# Fitting a nanobody to RNA-free ribonuclease P

Our target was RNA-free ribonuclease P from Thermococcus kodakarensis.

Target sequence: MKFVLDTSIFVNPEVRKNFGDNPTEAMKTFLSYAEKLFGKVEFYMPPGIYREVMHFVDSEELRPAIELYIIKKPPNVHELKIPAFVVYELIEDIRRRIDKGLRVAEKAVRESVLDTDNVDNIIQKLRRNYRRALREGIVDSKEDFELILLAMELDATIVSADVGILTWAQKMGIKWVDSSVFREVLEGLVEKLEGKNL

Starting nanobody, numbered sequentially along the chain: EVQLVESGGGLVQPGGSLRLSCAASGFTFQQLGAIGWVRRAPGKGEELVAYVLTNLDVTDYADSVKGRFTISADISKNTAYLQMNSLRVEDTAVYYCAKLAGFKKRDFDHWGQGTLVTVSS

In silico complex, binder last:
Amino acid sequence: MKFVLDTSIFVNPEVRKNFGDNPTEAMKTFLSYAEKLFGKVEFYMPPGIYREVMHFVDSEELRPAIELYIIKKPPNVHELKIPAFVVYELIEDIRRRIDKGLRVAEKAVRESVLDTDNVDNIIQKLRRNYRRALREGIVDSKEDFELILLAMELDATIVSADVGILTWAQKMGIKWVDSSVFREVLEGLVEKLEGKNL
Amino acid sequence: EVQLVESGGGLVQPGGSLRLSCAASGFTFQQLGAIGWVRRAPGKGEELVAYVLTNLDVTDYADSVKGRFTISADISKNTAYLQMNSLRVEDTAVYYCAKLAGFKKRDFDHWGQGTLVTVSS
């Protein structure tokens, strides 16, 4: 069985606390399960996610174990096929962001007529809200989409707490587990492997 | 809201077979979860006879049903199944589909209404 890991189990304070008080401790705890499950369970990360995690995990001592138990693999983007509805969803998401950006600009014009002495502040608010509107969407980054694509390629289960990633997993028929319960899943898999049952 | 609906119970002769179904709503089998079948016979407590993880190939069985019962999950139909073969009189019970509260716990947080299985000549 295969899992594709998001950053959240090592970095997100609300999720990471299940594994440790800091990213390095959370990684140590995860690696203890991965060692016990070696040969039965595989753990993958896209390179972008891996680099993000390694920014927060400050340990040269853990690096040999990380490289042994976490498989760094990019999705095969030149061979992988996606359902056509994904393209439709991306097109509609882009259109929605453009429309929101236009509405932000319209609001700024109306405000500038009502408060002509405050134009510089209105422009700063416009720039901030416009950037937010263009960034708002189903998938926030290339790295998030690489995680989805890798899971589809491997027929793997996504481990994440990101609503955007899990929404795409649901739409694409990709298996997933919430990061908040992942330690409990690992414990159950270890117990099953050690012959502990119902 | 999580809901579980059992079907497929009935009267069968010893040595016969039945297939129980558990249709789930309010959560999806694409999300990893644990579904179990629990039976209650007259004058006896509850027995967890089998469980399955919804999106992994992980199952387990009580010793009383190993080799006779098979549990499965169908992600596309959001439905779990219990195939009961070589049925015995002692398998007579109300069978409940249940969602486990966690992956280590035998505690159940959601229950179906149950389906009666009667094995008699």
């Amino acid at each position: 069985m295969k899992f594709v890991l998001d950053t959240s189990i090592f970095v997100n304070p609300e999720v990471r606390k299940n594994f440790g008080d800091n990213p390095t401790e959370a990684m140590k705890t995860f690696l203890s399960y991965a060692e016990k499950l070696f040969g039965k369970v595989e753990f993958y990360m896209p390179p972008g996610i891996y680099r993000e995690v390694m920014h927060f995990v400050d340990s040269e001592e853990l690096r040999p174990a990380i490289e042994l138990y976490i498989i760094k693999k990019p999705p095969n983007v030149h061979e992988l096929k996606i359902p056509a509805f994904v393209v439709y969803e991306l097109i509609e998401d882009i259109r929605r962001r453009i429309d929101k950006g236009l509405r932000v600009a319209e609001k700024a014009v109306r405000e500038s007529v009502l408060d002509t002495d405050n134009v510089d502040n209105i422009i700063q608010k416009l720039r901030r809200n416009y950037r937010r509107a263009l960034r708002e969407g189903i998938v926030d980054s290339k790295e998030d989409f690489e995680l989805i694509l890798l899971a589809m390629e491997l027929d793997a289960t996504i481990v994440s707490a990101d609503v955007g990633i899990l929404t795409w997993a649901q739409k694409m028929g990709i298996k997933w587990v919430d990061s908040s319960v992942f330690r409990e899943v690992l414990e159950g898999l270890v117990e099953k492997l050690e012959g502990k049952n119902l | 809201e999580v809901q579980l609906v059992e079907s497929g119970g009935g009267l069968v002769q010893p040595g016969g077979s039945l297939r129980l179904s558990c249709a789930a709503s309010g959560f999806t089998f694409q999300q990893l979860g644990a579904i179990g079948w629990v039976r209650r016979a007259p004058g006896k407590g509850e027995e967890l006879v089998a469980y399955v993880l919804t999106n992994l190939d992980v199952t387990d069985y009580a010793d009383s049903v190993k080799g006779r019962f098979t549990i499965s999950a169908d992600i596309s139909k959001n439905t779990a199944y219990l195939q009961m073969n070589s049925l015995r009189v002692e398998d007579t019970a109300v069978y409940y589909c249940a969602k486990l509260a966690g992956f280590k716990k035998r505690d159940f947080d959601h229950w179906g209404q149950g389906t009666l299985v009667t094995v008699s000549s």

Every structure and binding outcome here was computed rather than measured.

## CDR3 and the target helix

Let's begin in the nanobody's CDR3 loop. As a result of A101L, predicted affinity decreased. The alanine had no lasting contact with the target, and with leucine the complex could not be modelled confidently. Perhaps the larger side chain disturbed the loop, but the contacts gave no explanation.

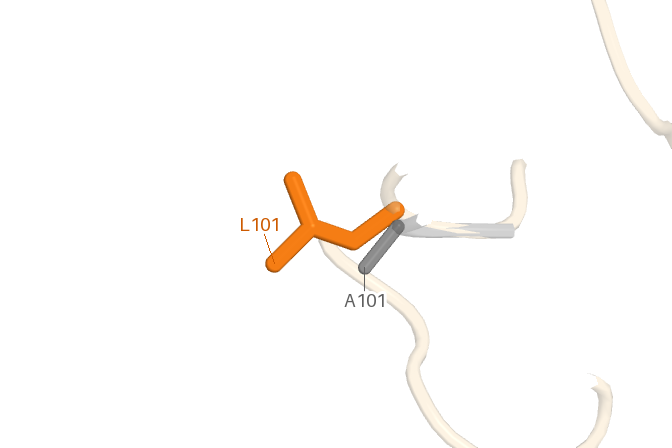
A101L, with the old side chain in gray and the new in orange; target residues, blue in these close-ups, are too distant to appear here. Only one of the repeated predictions is pictured each time, with dashes for its possible hydrogen bonds; some don't hold up in repeat predictions, and the text doesn't count them.

Two positions along, the F103Y mutant was expected to bind far more weakly than the incumbent, our best design so far. The phenylalanine had rested against V181, E184 and V185 on a target helix, whereas the mutant found no reliable placement. Tyrosine adds only a hydroxyl, so I would infer that this largely greasy patch accommodated a polar tip poorly.

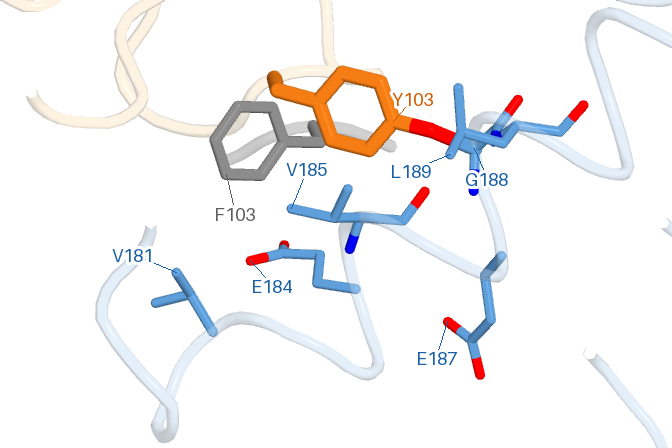
F103Y with target residues V181, E184, V185, G188 and L189.

## The strand around target W176

After N55D, in CDR2, the modelled affinity was much lower. The asparagine had lain against target K175 and hydrogen-bonded to the backbone of target W176; with aspartate, the binding geometry became uncertain. You might expect an acid to suit a neighboring lysine, but a carboxylate cannot donate a hydrogen bond and is costly to bury. Either could have mattered.

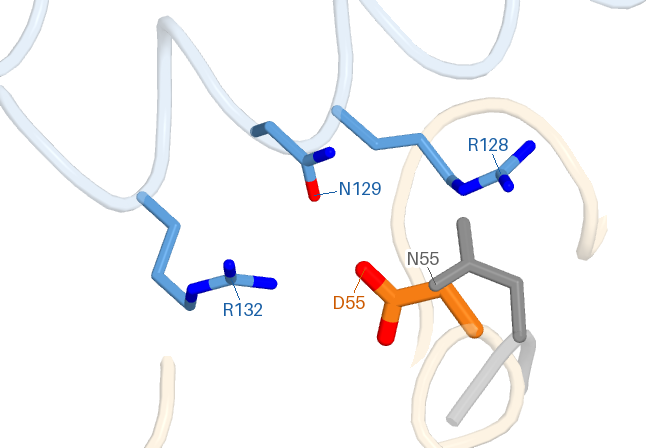
N55D, with the old binder laid onto the new pose, and target residues R128, N129 and R132.

Under the pair Q30Y in CDR1 and G102R in CDR3, computed affinity hardly moved. Tyrosine kept the main-chain hydrogen bond to target W176 and leaned on that residue, but gave up glutamine's hydrogen bonds to target Q170. Arginine formed a salt bridge with target E184, which glycine had only grazed, while binder F103 lost touch with it. Gains and losses may have cancelled, and neither mutation was kept.

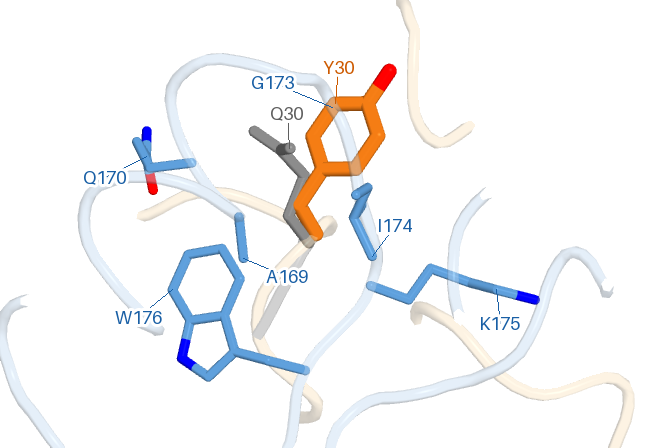
Q30Y with target residues Q170, G173, K175 and W176.

For Q31V in CDR1 together with N55Y, the predicted effect on binding was strongly unfavorable. Both original residues had engaged target W176, through packing and a hydrogen bond respectively. The mutant gave no trustworthy complex, and we cannot divide the blame between its mutations. The starting design remained the incumbent.

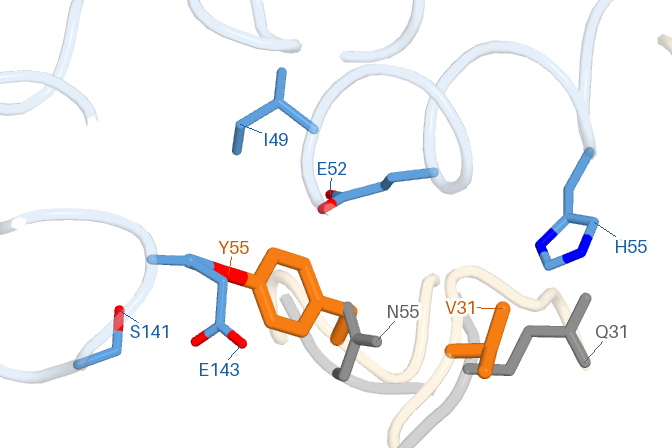
N55Y and Q31V, with the old binder laid onto the new pose, and target residues I49, E52, H55, S141 and E143.

## CDR1 and the flanks of CDR3

Now take L100A, early in CDR3: predicted binding went up slightly, and this mutant became the incumbent. Neither side chain held a contact with the target, so the effect was presumably indirect. Over in CDR1, T28 and Q30 both came to rest on target W176, and each gave up an interaction with target Q170.

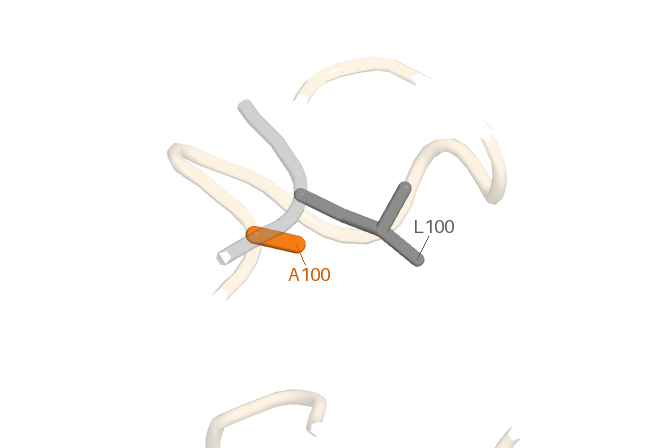
L100A, with no target residue near enough to draw.

As a result of T28N, in CDR1, modelled affinity held about level. Threonine had touched target W176, while asparagine touched target Q170 instead, and binder Q30 also lost its packing against W176. This position seemed able to use either neighbor. The threonine stayed.

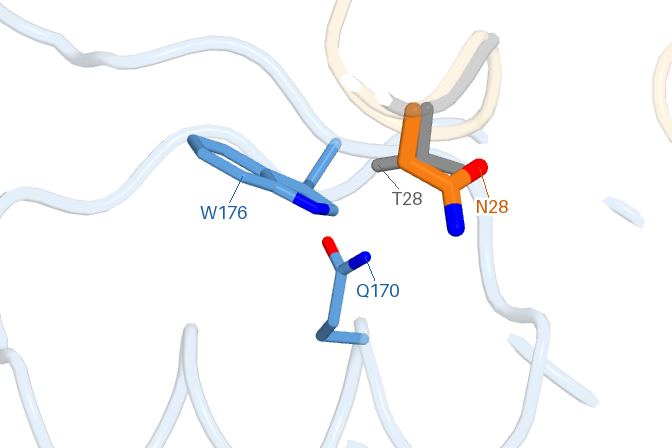
T28N with target residues Q170 and W176.

The mutant combining Q30L with D107S, in CDR3, was expected to bind more strongly than the incumbent, and both mutations were carried forward. Glutamine had by then been hydrogen-bonding to the target backbone at A169, Q170 and I174. Leucine instead nestled against target Q170, G173 and K175, preserving the main-chain bond to W176. A nonpolar side chain is cheaper to take out of water, which may have repaid the lost bonds. Neither residue at binder position 107 contacted the target steadily, though this pair alone could not assign the credit.

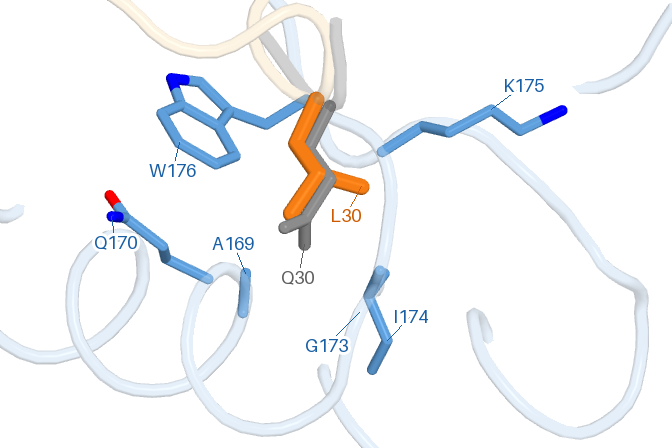
Q30L with target residues A169, Q170, G173, I174, K175 and W176.

After A34I, in CDR1, the computed affinity was higher, and we had a new incumbent. Neither alanine nor isoleucine made a persistent target contact, and the only change elsewhere was a lost hydrogen bond between the backbone of binder F103 and target E184. The contacts therefore did not explain the gain. Isoleucine might have braced the loops from within, but that is a guess.

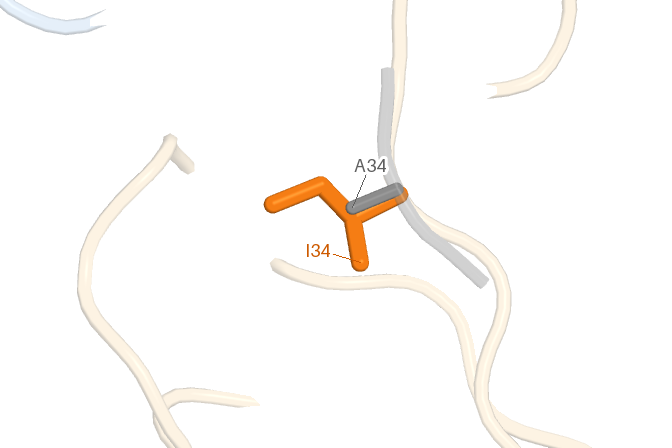
A34I, with no target residue within drawing range.

## CDR2 and the neighboring loops

Under N55W, the predicted affinity stayed essentially where it was. Tryptophan retained the contact with target K175 and a hydrogen bond to the W176 backbone, and also reached target T157 and V177. Meanwhile, binder L48 and Y51 let go of target L198, and binder L56 left target M1. So bulk could fit here, apparently at a price elsewhere. Notice that tryptophan, like asparagine and unlike aspartate, has a neutral side chain that can donate a hydrogen bond. The incumbent kept its asparagine.

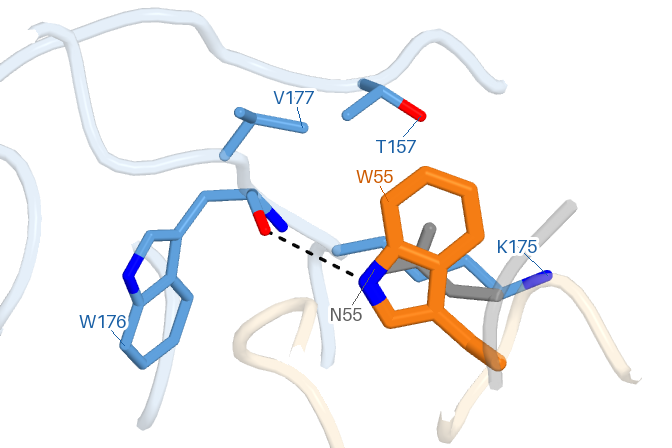
N55W with target residues T157, K175, W176 and V177.

For I34P combined with A101L, the modelled effect on binding was severely unfavorable. Neither position had a stable target contact before or after, yet the interface shifted. Binder L30 came away from target K175, and binder L48 and Y51 from target L198, while new contacts appeared, including binder V58 against target K192. Proline restricts the backbone and may have distorted CDR1, but A101L had already fared poorly alone, so either could have contributed. Both were dropped.

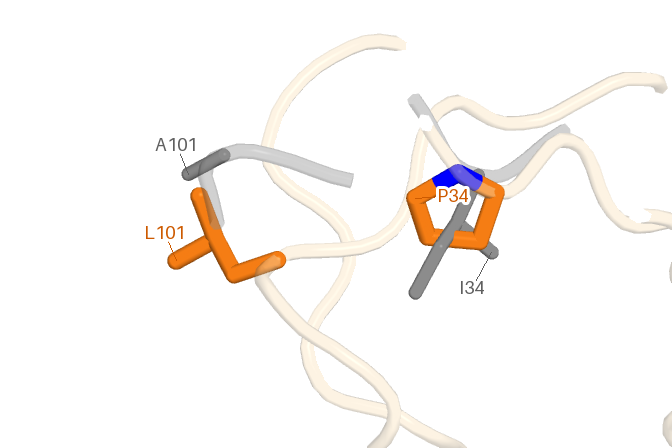
I34P and A101L, with no target residue close enough to show.

## CDR1 along the target strand

Consider the reversion L30Q: predicted binding went down. Glutamine recovered its hydrogen bonds to the target backbone but lacked leucine's packing against target Q170 and K175. New contacts from binder K105 to target E191 and binder R106 to target L198 did not make up the difference. This single mutation supported leucine's part in the earlier paired gain, and suggested that nonpolar packing was worth more here than extra hydrogen bonds.

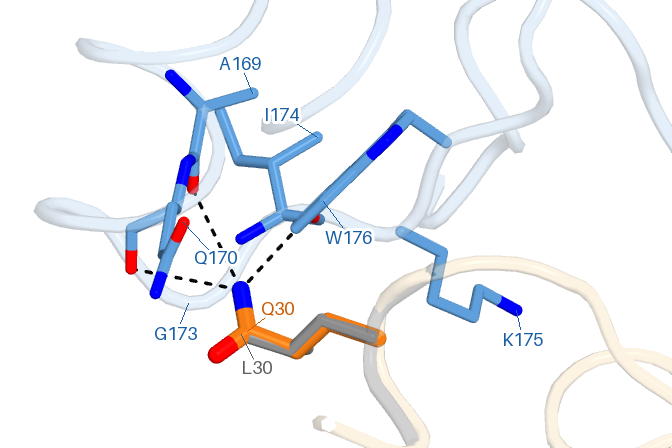
L30Q with target residues A169, Q170, G173, I174, K175 and W176.

As a result of L30W, computed affinity decreased sharply. Tryptophan kept the main-chain bond and lay against target G173, I174 and K175, but no longer packed against Q170 or W176. Farther away, binder D60 lost its hydrogen bond to target L198, and binder V58 moved from target M1 to L189. The large double ring probably fitted less well and nudged the whole nanobody. Tyrosine had been tolerated here alongside G102R, so I would not extend that to every aromatic residue. Leucine stayed.

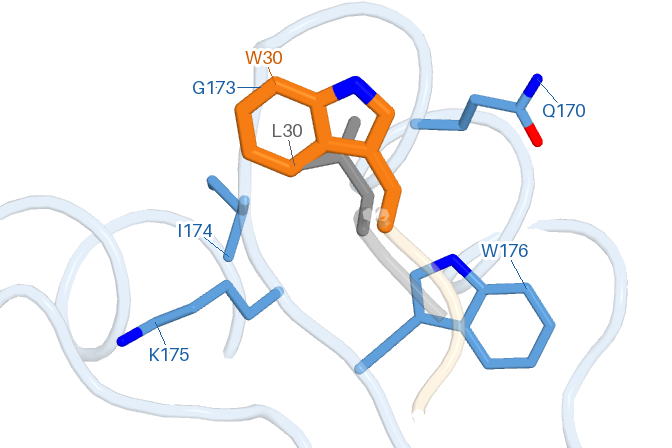
L30W with target residues Q170, G173, I174, K175 and W176.

## From CDR1 across to CDR3

The mutant carrying L32W in CDR1 and K104Y in CDR3 was expected to bind far more weakly than the incumbent. Binder L32 had paired its backbone with target W176 while its side chain spanned target V177 on the strand and V185 on the helix. Binder K104 had merely brushed target E184. No dependable arrangement emerged for the mutant. Crowding at position 32 seemed plausible, but neither mutation was tested alone.

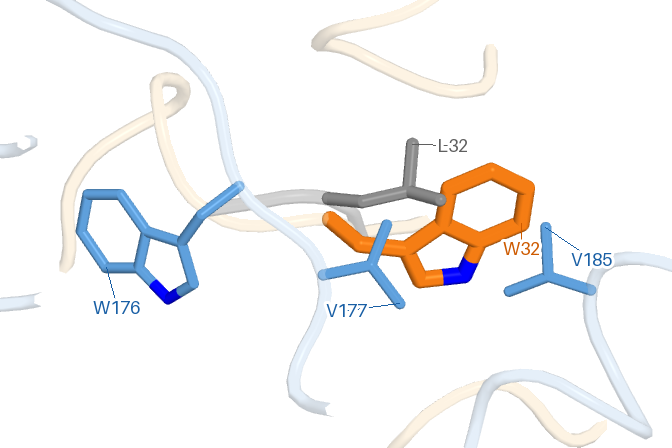
L32W with target residues W176, V177 and V185.

After the reversion S107D, the predicted affinity was about the same, and serine was retained. Neither residue engaged the target consistently. Elsewhere, binder L30 picked up target I174, while binder L56 and V58 lost target F3 and M1, respectively. Taken with L30Q, this pointed to leucine as the main source of the gain from Q30L and D107S.

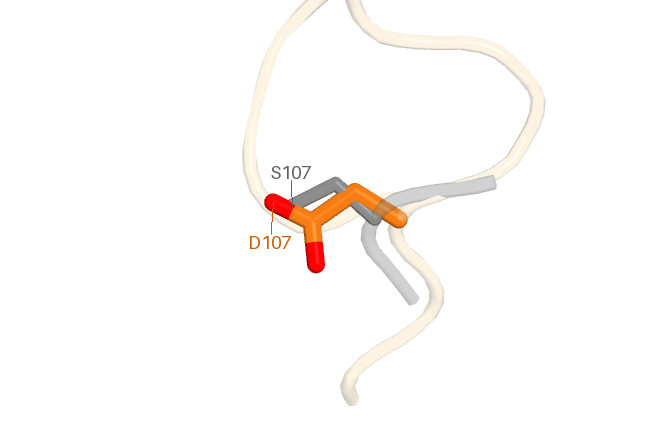
S107D, with no target residue near enough to appear.

## The interface as a whole

The best design overall carried Q30L, A34I, L100A and D107S. It was predicted to bind far better than the starting nanobody, with moderate confidence in its modelled interface.

Final sequence: EVQLVESGGGLVQPGGSLRLSCAASGFTFLQLGIIGWVRRAPGKGEELVAYVLTNLDVTDYADSVKGRFTISADISKNTAYLQMNSLRVEDTAVYYCAKAAGFKKRSFDHWGQGTLVTVSS

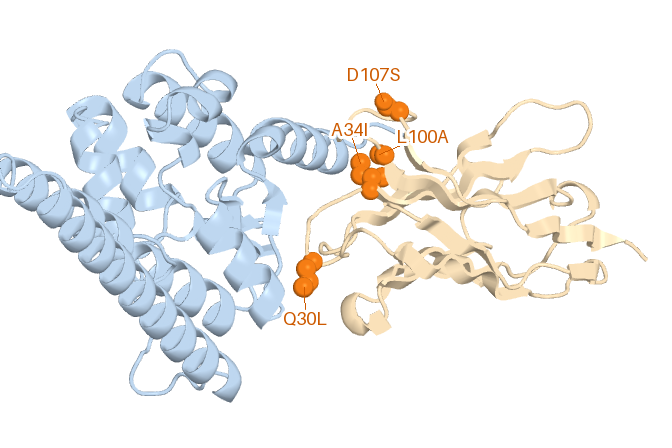
The whole final complex, with the target in pale blue, the binder in pale orange and side chains that differ from the start as orange spheres.

So what did this target want? The predictions favored a CDR1 whose backbone, at positions 30 and 32, hydrogen-bonded to target W176, with binder T28 and Q31 packed around that residue. Binder position 30 did best with a medium-sized hydrophobic side chain, leucine. Binder L32 and F103 together covered target V177, V181 and V185, and binder position 55 appeared to suit a neutral hydrogen-bond donor, either asparagine or tryptophan.

Around that core, binder L56 and V58 met the target's N-terminus, binder D60 formed a salt bridge with target K192, and binder L48 and Y51 touched target L198, although none of these was varied. Away from direct contact, the predictions favored isoleucine at binder position 34 and, slightly, alanine at 100.

They argued against glutamine or tryptophan at binder position 30, aspartate at 55, leucine at 101 and tyrosine at 103. They also disfavored Q31V with N55Y, I34P with A101L, and L32W with K104Y, each judged as a pair.